# Fitting a helical minibinder to a PIN domain

A surface that mixes oily and charged groups poses an awkward chemical problem. Covering hydrocarbon is generally favorable, but covering a charge strips away its water, a cost that new polar interactions must repay. This site on a PIN domain-containing protein from a Micrarchaeota archaeon is such a surface, with aromatic and aliphatic side chains lying among glutamates.

Target sequence: MYFLDTYAMIEYLRGNRKAEKIIENGDFCTSDYQLMELYYISLREQGENRAEEYFEAFAIAKVSIPERTLKNAMKMRLEFQNKGKNISYVDAIGYAYSLENGMEFVTGDAAFAGLGNVENISR

Starting minibinder, 74 residues: SHSPELIAELRAQLIEALEEFEADGEGTYDVDLSDESEDGLLRILHHVRRLARRTGNQRLQRAFFRVHRRIFRI

The predicted pose of the binder on its target:
């Protein structure tokens, strides 16, 4: 089962074939935190009508993030920072949830390179 | 607007997913299937979306995204 970061959803909307296979042939989820970022990017780049359409489409796959996962995500973010890697709060949440639930975290961010539960999509 | 042939194809994909959802014992559906127009297709698509979101059913979710992309040209 896949957890989509914001980049994965954006790449699907851009026609990335790997993202299309994951979304149309796989099992996946995401969260309000990723959806918030998707809405902002879509609003900035394509306007309110497109942002609403994309948000409502991917909201179908929304899961709730437990409070314990939010706290663990922030601990993990600090661990990344201590190793010289800056990841966003939202990436940390998605990664932590993925790890805790045995999911593949789908991202394009090099900070996650070499991690066992990460499916990297590239342009 | 989309061709009648495409509308019929996409409608059949959504109905198949709903029938399998029901046959697997995961729930029931109650959407009007009599309207074969594009508006009828969109009502079925929205029903599939709501049902998938409520139940977490991955077959309905995949069917939604396959059809949504063909209709809305994401």
């Amino acid at each position: 089962m896949y957890f989509l970061d914001t980049y994965a959803m954006i790449e699907y909307l851009r026609g990335n074939r790997k993202a299309e296979k994951i979304i149309e042939n796989g099992d996946f989820c995401t969260s309000d935190y990723q959806l918030m970022e998707l809405y902002y990017i879509s609003l900035r780049e394509q306007g309110e009508n497109r942002a609403e359409e994309y948000f409502e489409a991917f909201a179908i796959a929304k899961v709730s993030i437990p409070e314990r996962t939010l706290k663990n995500a922030m601990k993990m973010r600090l661990e990344f920072q201590n190793k010289g890697k800056n990841i966003s709060y939202v990436d940390a949440i998605g990664y932590a949830y993925s790890l805790e639930n045995g999911m593949e975290f789908v991202t394009g961010d090099a900070a996650f390179a070499g991690l066992g539960n990460v499916e990297n999509i590239s342009r | 607007s989309h061709s009648p042939e495409l509308i019929a194809e996409l409608r059949a994909q959504l109905i198949e997913a709903l029938e399998e959802f029901e046959a697997d014992g995961e729930g029931t559906y109650d959407v009007d299937l009599s309207d074969e127009s594009e508006d009828g297709l969109l009502r079925i698509l929205h029903h599939v979306r709501r049902l998938a979101r409520r139940t977490g059913n991955q077959r309905l979710q995949r069917a939604f995204f396959r059809v949504h992309r063909r209709i809305f040209r994401i």

All structures and outcomes here come from computational prediction and scoring of the interface, not from measurement. Each variant is made from the best design so far, the incumbent, and compared with it. Target residues are labelled as such, and all others belong to the binder.

## The tail and the end of helix 3

Problem: What does I74L do at the tip of the binder's tail?

Solution: It scores about level with the starting design, which remains the incumbent. Leucine rests against target L13 and Y54 just as isoleucine does, so this patch seems indifferent to where the side chain branches.

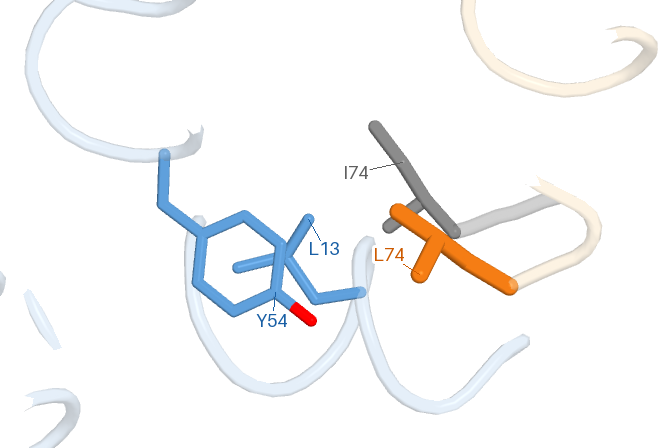
I74L beside target L13 and Y54, with the old side chain gray, the new one orange and target residues blue. Throughout, dashed lines are the polar contacts of just the one model drawn; the discussion ignores those that don't recur across predictions.

Problem: What about a charge at the same position, I74D?

Solution: Computed binding goes up, and this variant becomes the incumbent. Aspartate gives up the packing against target L13 and Y54 and finds no stable partner. However, neighboring R73 gains a hydrogen bond to the backbone of target Y12 and a salt bridge to target E20, while R49 pairs with target E56. The benefit is probably indirect, arising as the tail settles differently.

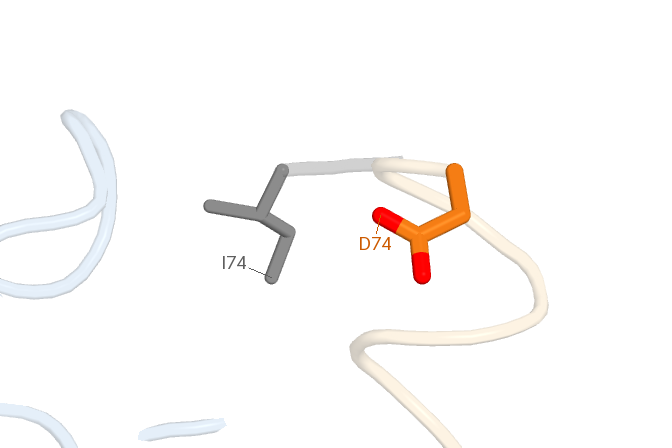
I74D, with the old binder laid onto the new pose and no target residue near enough to draw.

Problem: How does R73A, next door in the tail, fare?

Solution: It underperforms in silico. Alanine's methyl group can neither hydrogen-bond to target Y12 nor pair with target E20, which suggests that this incumbent relies on those links.

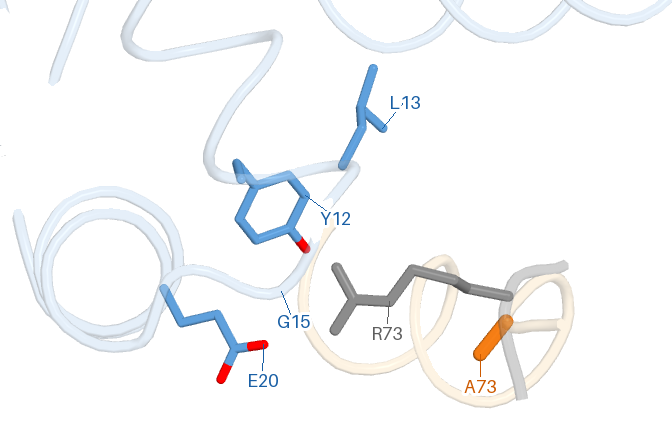
R73A with target Y12, L13, G15 and E20.

Problem: Does exchanging one positive side chain for another on helix 3, R69K, matter?

Solution: Computed binding holds steady, and the incumbent keeps arginine. Lysine preserves both the packing and the salt bridge with target E24, so either long, positive side chain appears to serve.

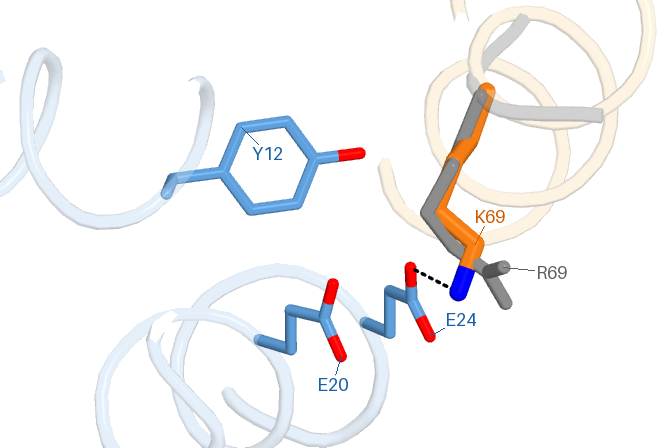
R69K with target Y12, E20 and E24.

Problem: What follows from F72E, at the end of helix 3?

Solution: The replacement is expected to hurt. Phenylalanine lies against target E53. Glutamate forms a salt bridge with target R50, but also brings its negative charge close to target E53. Repulsion and lost ring packing plausibly outweigh the new pairing.

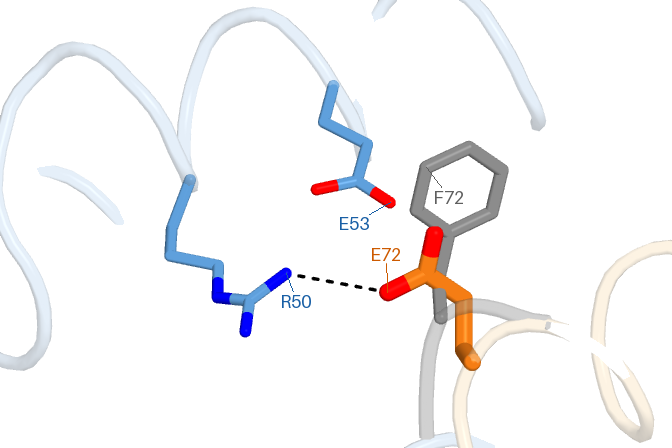
F72E with target R50 and E53.

## Polar contacts along helix 3 and the tail

Problem: How does R66T, midway along helix 3, compare?

Solution: It roughly ties the incumbent in silico and is not adopted. Arginine lies against target E24 and hydrogen-bonds to its backbone and to target N25, whereas threonine only grazes target E24. Either those bonds add little, or gains elsewhere, including a hydrogen bond from H46 to target E53, offset them.

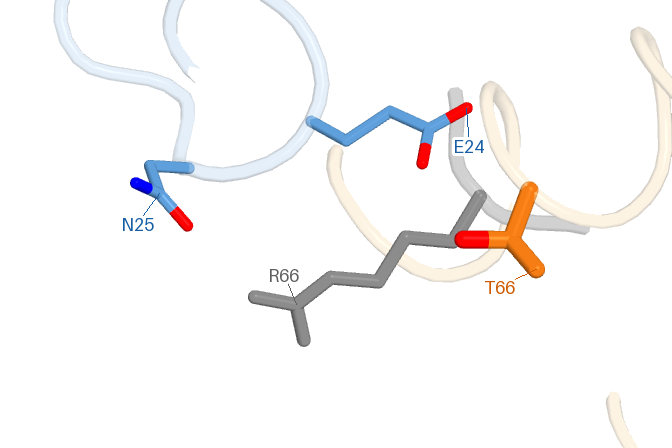
R66T with target E24 and N25.

Problem: What does a small polar residue in the tail, R73S, do?

Solution: Computed binding goes down. Despite its hydroxyl, serine keeps neither the bond to the backbone of target Y12 nor the salt bridge to target E20. As with alanine, the likely deficit in this setting is arginine's reach and charge.

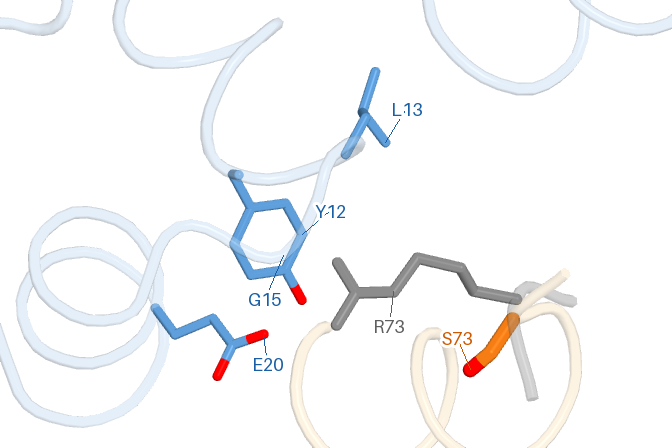
R73S with target Y12, L13, G15 and E20.

Problem: What happens when helix 3 takes Q61R, R62E, F64Y and R66E together?

Solution: The variant scores far below the incumbent. Position 62 loses its salt bridge to target D27, and position 66 its hydrogen bonds to target E24 and N25. Both new glutamates make only glancing contact. Meanwhile, Y64 retains the packing on target A57 and I60, and R61 adds a bond to the backbone of target G26. Reversing two charges beside an acidic stretch is a plausible cause, though no replacement is isolated here.

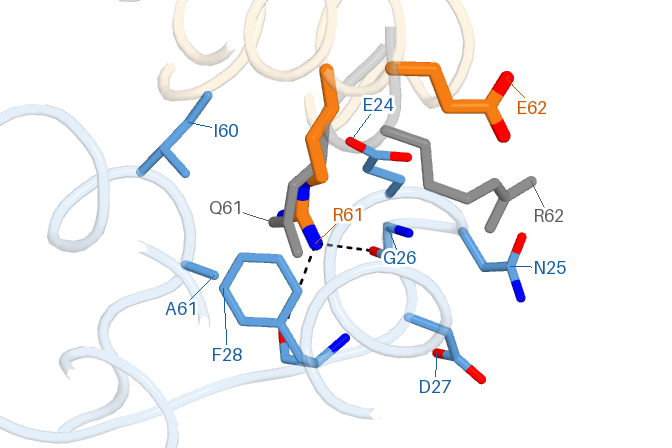
Q61R and R62E with target E24, N25, G26, D27, F28, I60 and A61.

Problem: Where does an aromatic replacement, R66Y, land?

Solution: It scores below the incumbent. Tyrosine still leans on target E24 but lacks arginine's hydrogen bonds. Threonine loses those too without a net penalty, so the contacts alone do not explain the difference. The bulky ring may suit this polar spot less well.

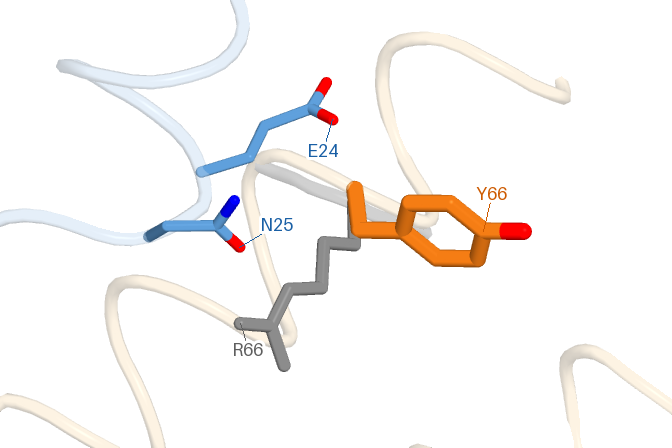
R66Y with target E24 and N25.

Problem: What does Q61R do alone?

Solution: It outperforms the incumbent in silico and is carried forward with I74D. Glutamine hydrogen-bonds to the backbone of target F28. Arginine reaches the backbones of both target G26 and F28 while still resting on target I60 and A61. Its branched tip offers several donors to backbone carbonyls, which may explain the gain even as R62 loses its salt bridge to target D27. A useful replacement can thus hide within a losing combination.

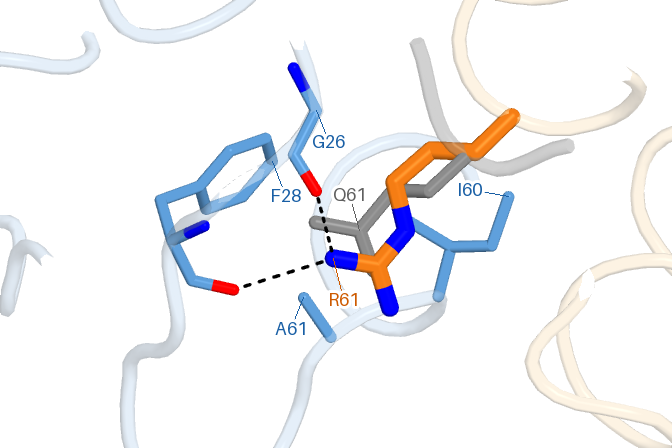
Q61R with target G26, F28, I60 and A61.

## The central face and its flanks

Problem: What is the joint effect of R53V on helix 2, R61G and F64N on helix 3, and R73N in the tail?

Solution: Computed binding goes down sharply, and the binder can no longer be placed reliably on the target. In the incumbent, R53, R61 and F64 all touch target I60, while R73 tethers the tail. The smaller residues probably weaken several supports at once, and glycine may loosen the helix, but their separate effects are unknown.

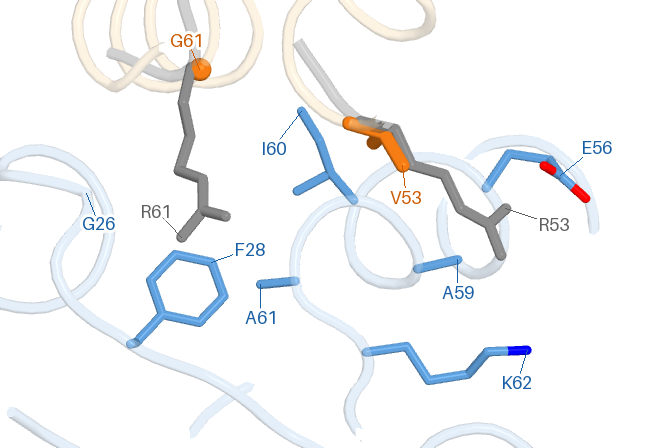
R53V and R61G, with the variant laid onto the earlier design's pose, near target G26, F28, E56, A59, I60, A61 and K62.

Problem: How does F65M, in the middle of helix 3, perform?

Solution: It is expected to hurt. Phenylalanine nestles among target Y12, I23, F28, A57, F58 and I60. Methionine keeps most of these neighbors, along with the main-chain hydrogen bond to target Y12, but loses target A57 and I60. A broad, rigid ring apparently fills this space better than a flexible chain.

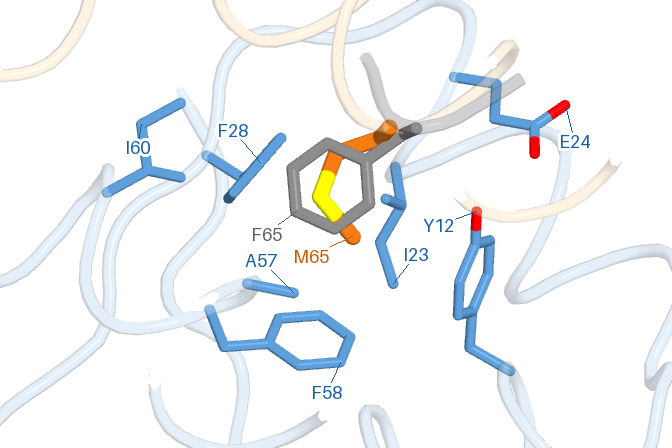
F65M among target Y12, I23, E24, F28, A57, F58 and I60.

Problem: And H68F, one helical turn along?

Solution: Computed binding is essentially unchanged, so histidine stays. Phenylalanine gives up the hydrogen bond and packing with target E53, keeps target Y54 and A57, and adds target Y12 and L13. The extra nonpolar contact seems to balance the lost polar one.

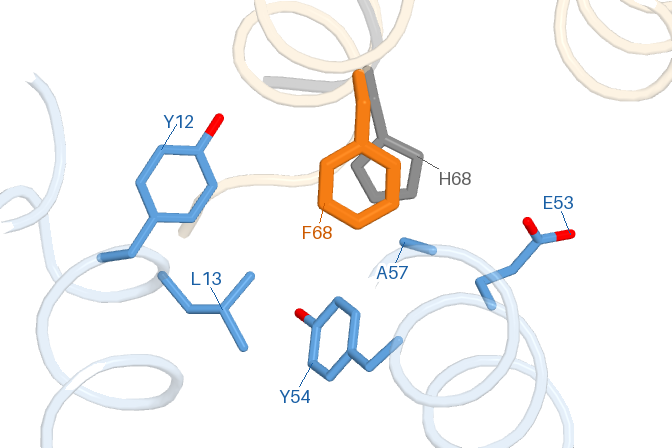
H68F with target Y12, L13, E53, Y54 and A57.

Problem: What if H68F comes with R54A on helix 2, I71V on helix 3 and R73A in the tail?

Solution: This variant scores above the incumbent, and all four replacements are carried forward. F68 lacks histidine's hydrogen bond but covers target L13 as well as target E53, Y54 and A57. A73 loses arginine's polar links yet still touches target L13. Positions 54 and 71 have no lasting contact before or after. Elsewhere, R49 gains a salt bridge to target E53 and packing on target I60, while R69 loses target E24 and bonds through its own backbone to target Y12.

Alone, H68F is neutral, and R73A hurts an earlier incumbent. Context appears to matter, and no single replacement can take the credit.

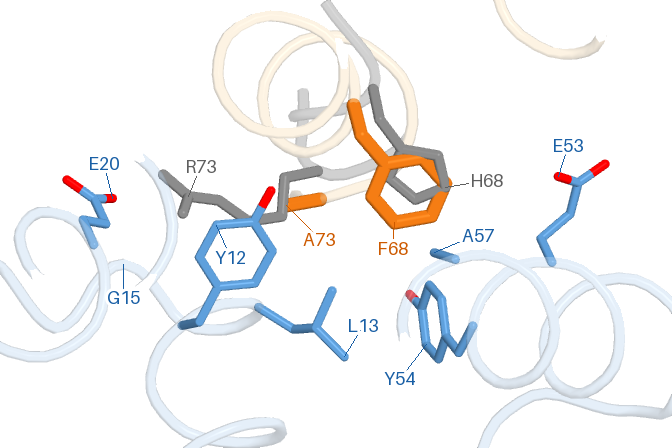
H68F and R73A with target Y12, L13, G15, E20, E53, Y54 and A57.

Problem: How does this incumbent respond to F68N?

Solution: The variant underperforms by a wide margin in silico. Where the ring spans target L13, E53, Y54 and A57, asparagine merely brushes target A57. H46 and R49 also lose their polar links to target E53. Since histidine and phenylalanine both serve here, the position probably needs a ring's breadth.

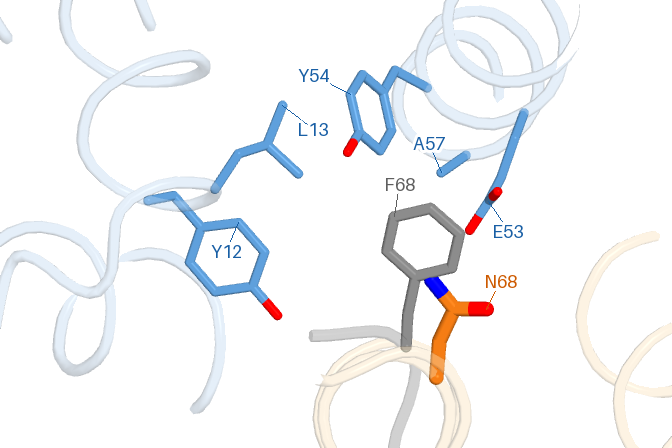
F68N with target Y12, L13, E53, Y54 and A57.

Problem: What does a larger ring on helix 3, F64W, bring?

Solution: Computed binding goes down steeply, and the incumbent stands. Phenylalanine touches target A57 and I60, but tryptophan retains only the former. R49 also loses its hold on target E53 and I60. The bigger ring may fit poorly and disturb how helix 2 sits.

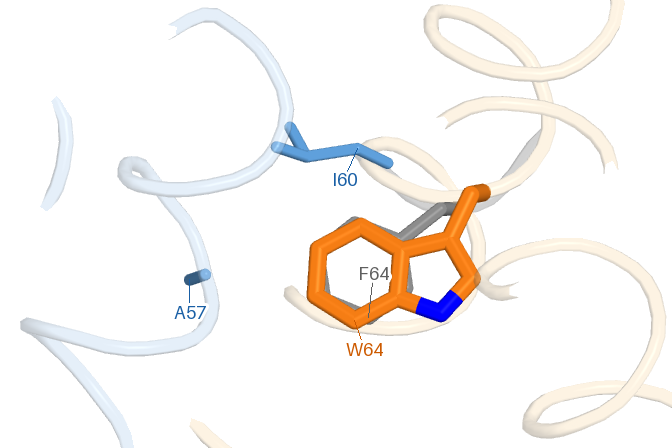
F64W with target A57 and I60.

## The whole interface

The best design carries R54A, Q61R, H68F, I71V, R73A and I74D. It scores far above the start, and its interface is predicted with confidence.

Final sequence: SHSPELIAELRAQLIEALEEFEADGEGTYDVDLSDESEDGLLRILHHVRRLARATGNQRLRRAFFRVFRRVFAD

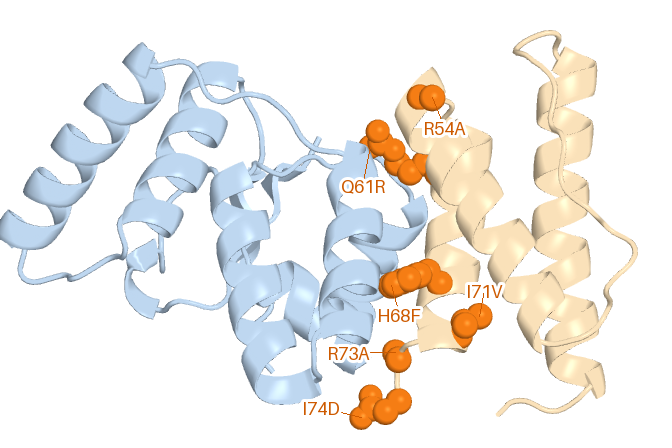
The final complex, with the target pale blue, the binder pale orange and side chains that differ from the start as orange spheres.

The predictions favor a stripe of phenylalanines on helix 3. F64 covers target A57 and I60, F65 sits among target Y12, I23, F28 and F58, F68 spans target L13 and Y54, and F72 lies against target R50 and E53. Shape appears to count alongside hydrophobicity, since tryptophan at 64 and methionine at 65 both fall short.

Around that stripe, the models favor long, positive hydrogen-bond donors. Arginine at 61 reaches the backbone of target G26 and F28. R49, R53 and R69 pair with target E53, E56 and E20 respectively, although their individual value is less certain. Position 66 tolerates threonine, and the tail does better with aspartate than isoleucine at 74.

The predictions argue against a small polar residue at 68, tyrosine at 66, and glutamate facing the target's acids, as at 72 and possibly 62 and 66. Shortening R73 calls for care: it lowers computed binding on its own, and appears in an improved design only alongside R54A, H68F and I71V, with R61 already in place.